# Designing a nanobody against a bacterial anti-sigma factor antagonist

The target is a bacterial anti-sigma factor antagonist: MNYEVTEENGVTCIKINLKRATVDVVKEFKAFLFDIIDNQQKKKIILDLSNVEFVDSSFLGAVVSGLKKVTSIKGDIKVVELQPPVRAMFELTRLYKVFEIFDNKQDAINSF

The starting binder is a nanobody, numbered sequentially rather than by an antibody scheme: EVQLVESGGGLVQAGGSLRLSCAASGFTVDDNYLGWYRQAPGKQRVVVASIFSSGSTNYANSVKGRFTISRDNAKNTVYLQMNSLKPEDTAVYYCARARESGEDFTWSWGQGTQVTVSS

Structure prediction before any mutation:
Amino acid sequence: MNYEVTEENGVTCIKINLKRATVDVVKEFKAFLFDIIDNQQKKKIILDLSNVEFVDSSFLGAVVSGLKKVTSIKGDIKVVELQPPVRAMFELTRLYKVFEIFDNKQDAINSF
Amino acid sequence: EVQLVESGGGLVQAGGSLRLSCAASGFTVDDNYLGWYRQAPGKQRVVVASIFSSGSTNYANSVKGRFTISRDNAKNTVYLQMNSLKPEDTAVYYCARARESGEDFTWSWGQGTQVTVSS
């Protein structure tokens, strides 16, 4: 199961159960994420990357596309539990300026 | 023209089983993102199970271990096997398909099939 969705205090947490989140899964991930935003109308989203050991620019582009979509309905996507290599990618791509990043899920939930 | 037709709904006792079918036309089920959704009275429509073009599947926590999504490419049909049914599973169940359209997706929906689980 690649994506685990939980609800807590009106916040939707999406856990990515992939060690490598790369171009190979971008189409599927976008469809999954856009469904949550458009068809299920979730505005408060946490992306939990705690199991993810590697990301590429295509996957990060899909996450940015999701942020653009949810922001258009006055929502947000927050990111939690980055492993060091993935955190480095967020820093290299300057995505820490675009996303709020938390070390743990509960802090992200409470920030909404 | 894209069409999705659900069938197999009905009334069933708690603990029972049903199999829903979604017959697809205008596209092939093995080359698309498809999902089963449900809408209980007065509630939002929510995803229950998804099957990706790769064959990978995803489930809502409330149905894990009880529901199984599958597809039969030869019949161009997607199934939802529902076991150990509970009254809270009572809803209209919809089949949906996502087609990539530019940077977004275009969604096609079936008309739905009613599932009622009595205690």
């Amino acid at each position: 199961m690649n994506y685990e969705v939980t609800e807590e205090n009106g916040v939707t947490c999406i856990k990515i159960n992939l060690k490598r989140a790369t171009v190979d899964v971008v189409k599927e991930f976008k469809a999954f994420l856009f469904d949550i935003i458009d068809n299920q109308q979730k505005k408060k989203i946490i992306l939990d990357l705690s199991n993810v050991e590697f990301v590429d620019s295509s996957f990060l582009g899909a996450v940015v596309s999701g942020l653009k979509k949810v922001t258009s309905i006055k929502g947000d996507i927050k990111v939690v539990e980055l492993q060091p290599p993935v955190r480095a990618m967020f820093e290299l791509t300057r995505l820490y300026k675009v996303f709020e990043i938390f070390d743990n899920k509960q802090d992200a939930i409470n920030s909404f | 023209e894209v069409q999705l037709v659900e069938s197999g709904g009905g009334l069933v006792q708690a603990g029972g089983s049903l199999r829903l079918s979604c017959a697809a036309s205008g596209f092939t089920v093995d080359d698309n993102y498809l999902g089963w959704y449900r809408q209980a009275p007065g509630k939002q429509r929510v995803v229950v199970a998804s099957i990706f073009s790769s064959g990978s599947t995803n489930y809502a926590n409330s149905v894990k271990g009880r529901f199984t999504i599958s597809r039969d490419n030869a019949k161009n049909t997607v199934y939802l096997q529902m076991n150990s049914l509970k009254p809270e599973d009572t809803a209209v169940y919809y089949c949906a398909r996502a087609r990539e359209s530019g940077e977004d997706f275009t969604w096609s929906w079936g008309q739905g099939t009613q599932v009622t689980v009595s205690s």

Every structure and binding outcome described here is computed, not measured.

## The CDR3 and CDR2 contacts

What does L34→I + S56→N + E103→D do to the starting binder?

Result: The mutant comes out ahead in the prediction and becomes the parent sequence. In CDR3, D103 keeps the backbone hydrogen bond to target K30, adding a salt bridge to that lysine and a hydrogen bond to target S65. The shorter side chain seems to place its carboxylate better. Binder position 34 makes no steady contact and 56 only grazes the target, although either may contribute.

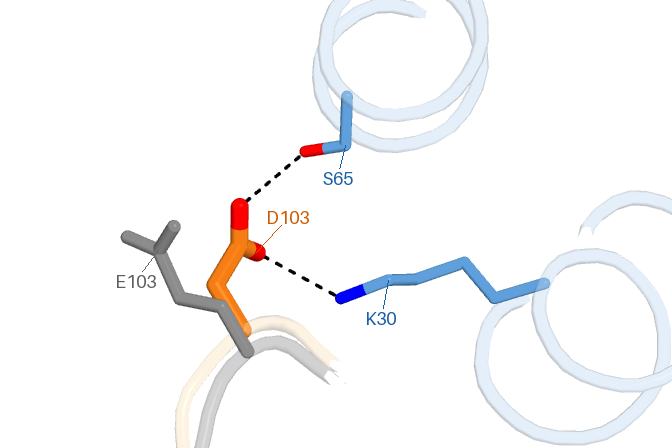
E103→D beside target K30 and S65, with the old side chain gray, the new one orange and target residues blue. These views use one predicted model apiece and draw its polar contacts as dashes; some don't hold up in repeat predictions, and the text doesn't count them.

How does the binder respond to F52→I + Y59→L in CDR2?

Result: The predicted effect is strongly negative. Binder F52 lies against target Y3, E28 and F32, whereas I52 finds no lasting partner. L59 makes a backbone hydrogen bond with target M1, but the pose shifts and binder Y37 loses its hydrogen bond to target D35. Isoleucine probably cannot match a flat ring among aromatic neighbors.

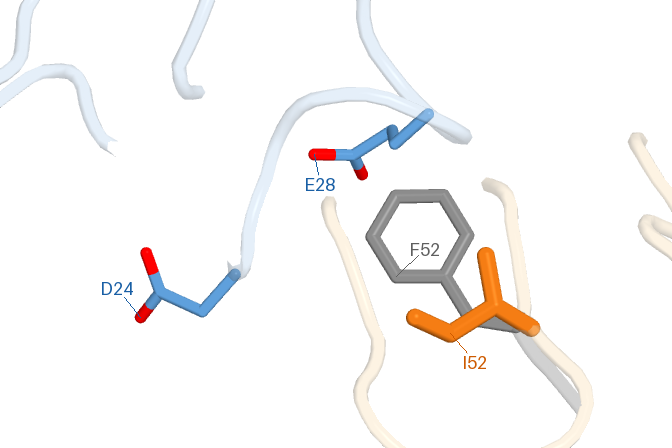
F52→I near target D24 and E28, with the old binder laid onto the new pose.

What if Y59→L comes with a CDR1 replacement, as D30→S + Y59→L?

Result: This pair is computed to be favorable, and both replacements carry forward. L59 settles against target M1, which tyrosine only brushed, plausibly a good match of flexible hydrophobic side chains. Binder Y33 gains packing and a hydrogen bond with target D35, and binder N58 reaches target F32. Position 30 has no steady contact either way, but its contribution cannot be separated.

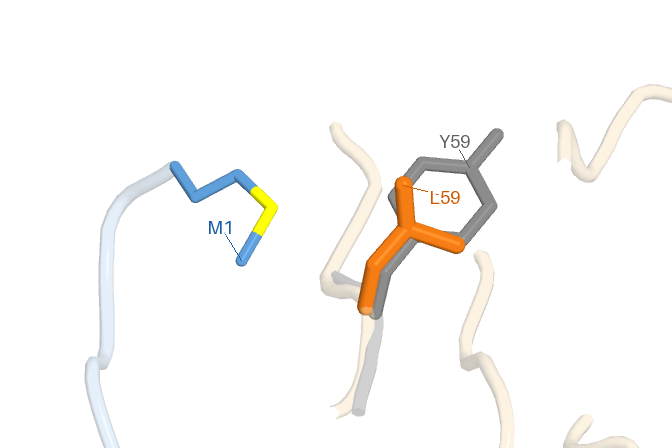
Y59→L next to target M1.

## Around the target helix from K27 to Q40

Where does I34→V + L59→Y + F105→Y leave the binder?

Result: It comes out behind in the prediction. Y105 covers target K30, A31 and F34 just as phenylalanine does, and binder position 34 still has no steady contact. The visible loss is the packing of L59 on target M1. That loss, or a cost of the added hydroxyl at 105, may outweigh the hydrogen bonds gained elsewhere.

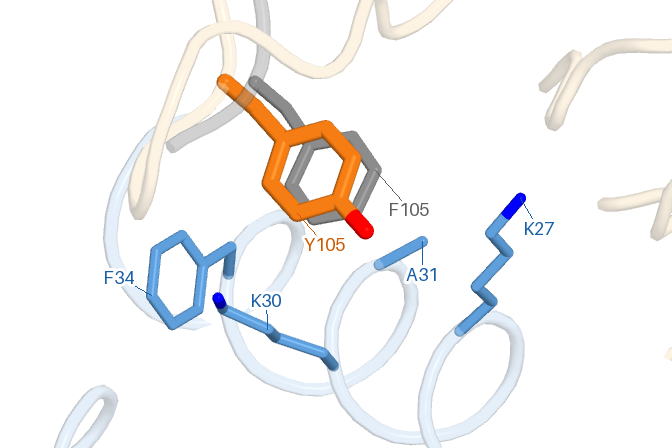
F105→Y among target K27, K30, A31 and F34.

What follows from Y33→W + D103→E?

Result: The mutant is computed to be highly unfavorable, with no reliable binding pose. In the parent sequence, Y33 fits against target A31, F32 and D35 and donates a hydrogen bond to the aspartate. Tryptophan is bulkier and lacks that hydroxyl, so it may not fit. E103 also lengthens the acid facing target K30 and S65.

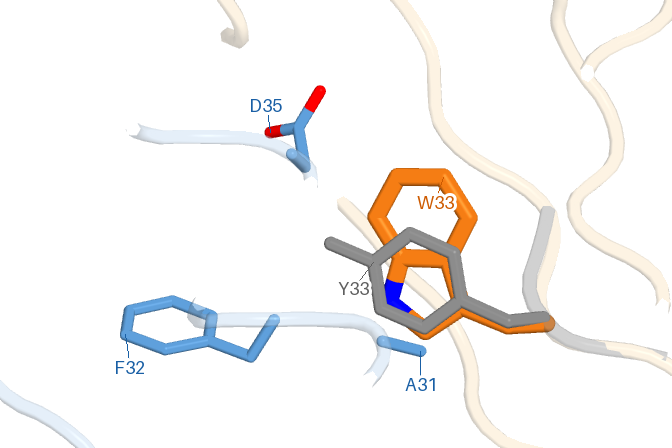
Y33→W with target A31, F32 and D35.

How do the smaller side chains of Y33→V + F52→V fare?

Result: They fall far behind in the prediction, and the binder cannot be placed with confidence. The two original rings together cover target Y3, E28, A31, F32 and D35. Valine is hydrophobic too, but is probably too short to span this surface.

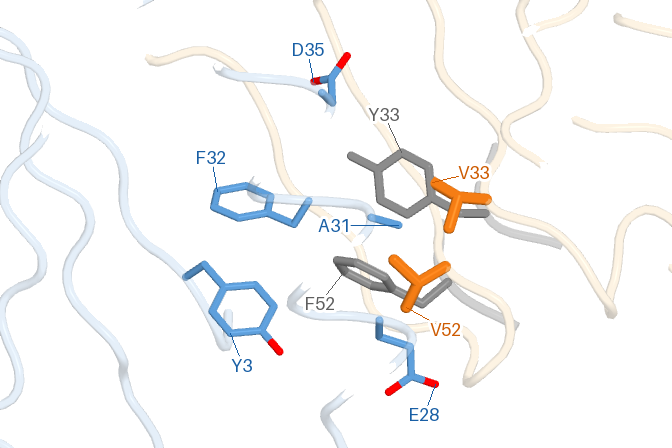
Y33→V + F52→V with target Y3, E28, A31, F32 and D35.

What happens when CDR3 receives D103→F + D104→K + W107→S?

Result: The predicted effect is sharply negative, and no dependable pose emerges. In the parent sequence, D103 and D104 form salt bridges with target K30 and K69, while W107 rests on target D35 and N39. K104 might relieve repulsion from target D38, but the mutant gives up both acids and a broad ring, any of which could matter.

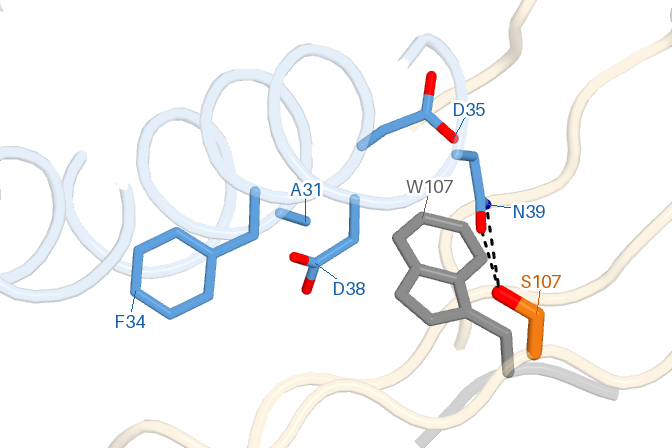
W107→S with target A31, F34, D35, D38 and N39.

Does F52→Y + L59→D help or hurt?

Result: The pair is computed to be very unfavorable. Y52 keeps target E28 and F32 but loses target Y3, and binder Y33 loses its contacts with target F32 and D35. D59 still touches target M1, though a charge is a poor partner for methionine. The extra hydroxyl at 52 may disturb how the neighboring rings sit.

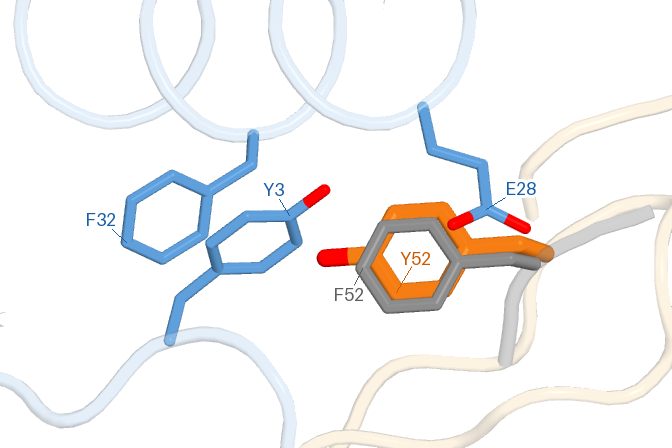
F52→Y beside target Y3, E28 and F32.

What comes of restoring two starting residues with L59→Y + D103→E?

Result: The mutant trails the parent sequence in the prediction. E103 retains the backbone hydrogen bond and salt bridge to target K30 but loses target S65, while Y59 merely skims target M1. Since glutamate can also form the salt bridge, any advantage of aspartate may lie in engaging the serine as well.

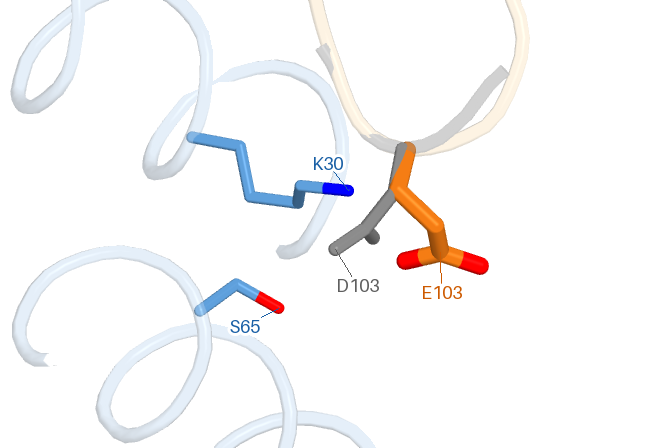
D103→E beside target K30 and S65.

What is the effect of D103→S + F105→M + W107→S?

Result: It is strongly negative in the prediction, leaving no trustworthy pose. The binder gives up the charge that pairs with target K30 and the rings that cover target K30, A31, F34, D35 and N39. Methionine and serine probably offer too little surface along this helix, though no single replacement can be blamed.

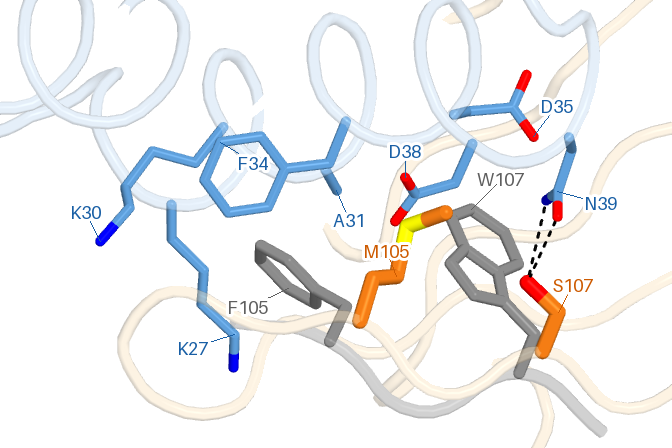
F105→M + W107→S with target K27, K30, A31, F34, D35, D38 and N39.

## The CDR1 and CDR3 side of the interface

What does Y33→F do on its own?

Result: This single replacement is computed to be highly unfavorable. F33 still lies against target A31 and D35, but loses the hydrogen bond to the aspartate and the packing on target F32. A new hydrogen bond from binder W107 to target D38 does not compensate. Only a hydroxyl is removed, which suggests that it both bonds to the helix and positions the ring.

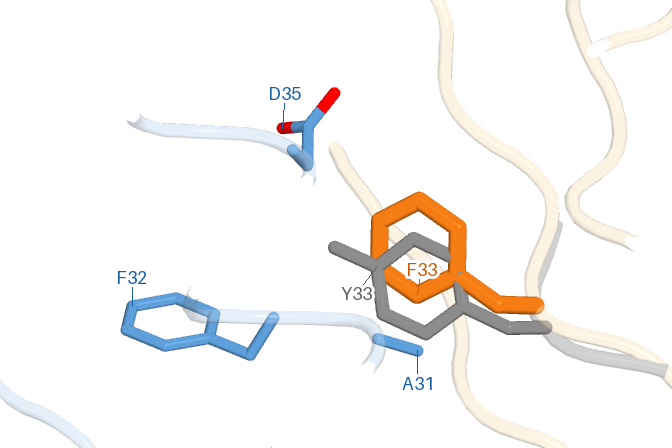
Y33→F beside target A31, F32 and D35.

How does Y33→E + E100→S + F105→Y compare with the parent sequence?

Result: It comes out far behind in the prediction, without a credible pose. E33 puts an acid where a ring faced target D35, so repulsion and lost packing are plausible causes. S100 also shortens a side chain that leaned on target K27, and Y105 adds a hydroxyl to the ring that met target F34.

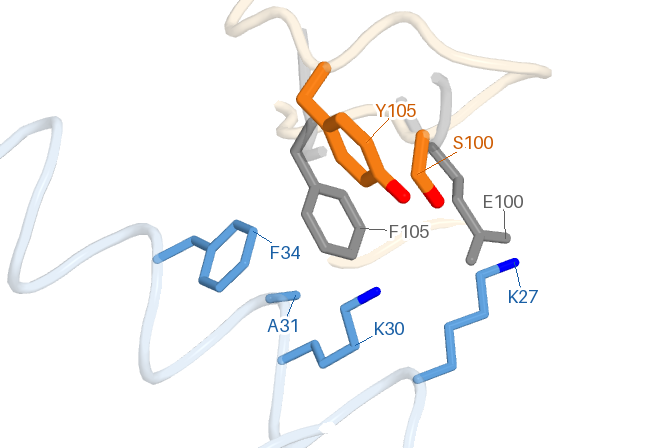
F105→Y + E100→S with target K27, K30, A31 and F34, the mutant laid onto the earlier design's pose.

What about two leucines, T57→L + F105→L?

Result: The predicted effect is large and negative. L105 holds on to target A31 and F34 but not K30, and the salt bridge from binder D103 to that lysine disappears. Binder N58 also loses target Y3. Position 57 only grazes target M1 before and after, so the missing ring is the likelier cause.

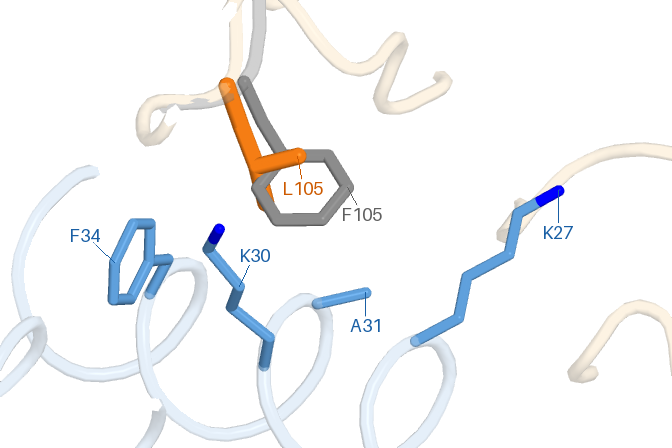
F105→L among target K27, K30, A31 and F34.

Does N32→H in CDR1 change anything?

Result: The mutant is computed to be favorable and becomes the parent sequence. Neither asparagine nor histidine makes a steady contact with the target here, so the contacts do not explain the gain.

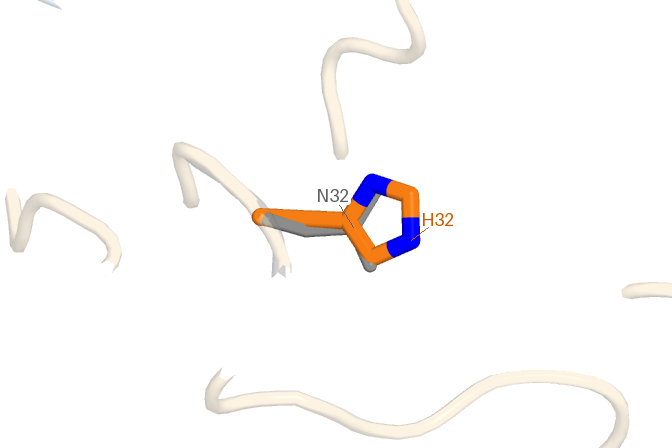
N32→H, with no target residue close enough to be drawn.

How does S50→N + L59→V + F105→L turn out?

Result: The predicted effect is negative. Binder position 50 trades a glancing contact with target D35 for packing on target F32, but the shorter V59 scarcely reaches target M1. L105 again misses target K30, and binder D103 loses both its salt bridge there and its hydrogen bond to target S65. The recurrence suggests that F105 helps hold the lysine and CDR3 together.

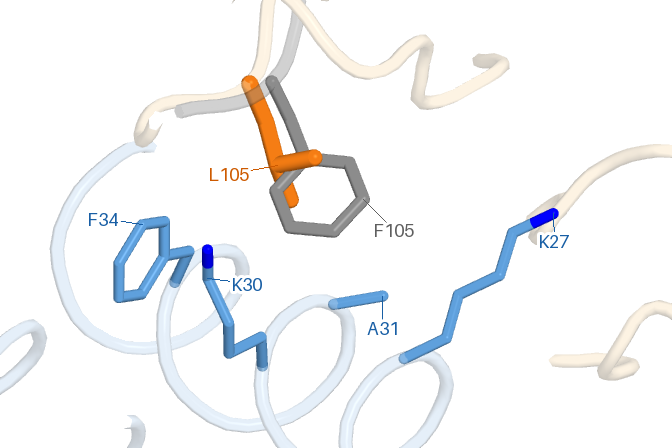
F105→L in this mutant, with target K27, K30, A31 and F34.

What happens with F105→A alone?

Result: The mutant lands far behind in the prediction. A105 touches only target F34, giving up target K30 and A31. Binder D103 loses its backbone hydrogen bond and salt bridge to target K30, and new contacts from binder D31, E100 and G102 do not make up the difference. This isolates the importance of F105, which appears to support its neighbors as well as cover the helix.

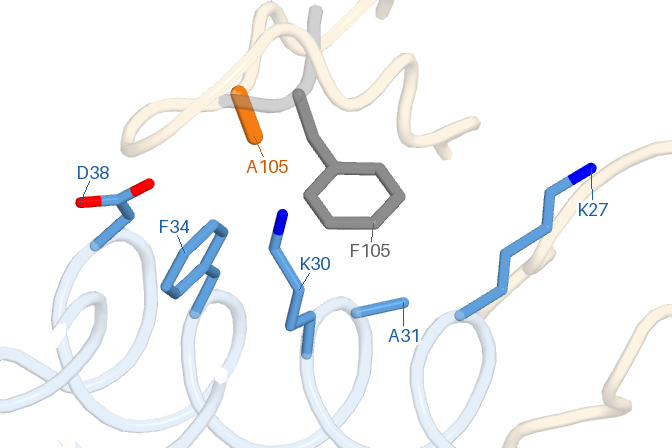
F105→A among target K27, K30, A31, F34 and D38.

## The whole interface

The best design carries D30→S + N32→H + L34→I + S56→N + Y59→L + E103→D. It comes out far ahead of the starting binder in the prediction, with a confidently modelled interface.

Its sequence is: EVQLVESGGGLVQAGGSLRLSCAASGFTVSDHYIGWYRQAPGKQRVVVASIFSSGNTNLANSVKGRFTISRDNAKNTVYLQMNSLKPEDTAVYYCARARESGDDFTWSWGQGTQVTVSS

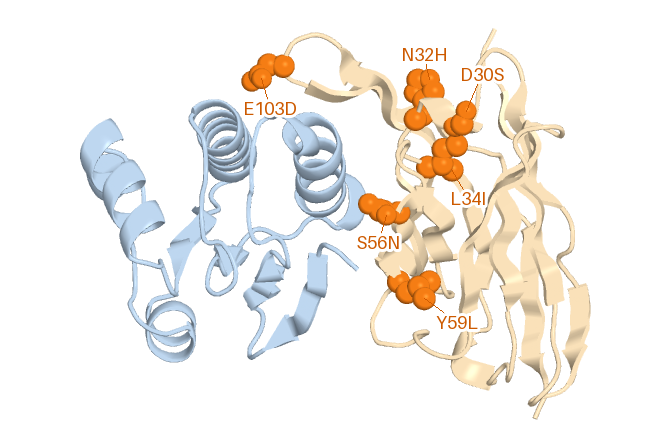
The final complex, with the target pale blue, the binder pale orange and side chains that differ from the start as orange spheres.

The predictions favor a binder that lays aromatic rings along the target helix. Position 33 calls for tyrosine, its hydroxyl facing target D35, and position 105 for phenylalanine across target K30, A31 and F34. Single replacements support both choices. Phenylalanine at 52, against target Y3, E28 and F32, and tryptophan at 107, against target D35 and N39, also appear preferred, though they change only in combination with other positions.

Around these rings, the favored designs have aspartate at 103 to engage target K30 and S65, and leucine at 59 against target M1. They retain the hydrogen bond from binder Y37 to target D35 and the salt bridge from binder D104 to target K69. Histidine at 32 is favored without an evident contact.

The predictions argue against shrinking the interface rings, stripping the CDR3 acids, or putting charge at binder positions 33 and 59. Even swapping one aromatic residue for another deserves caution, since a single hydroxyl can make a large difference to predicted binding.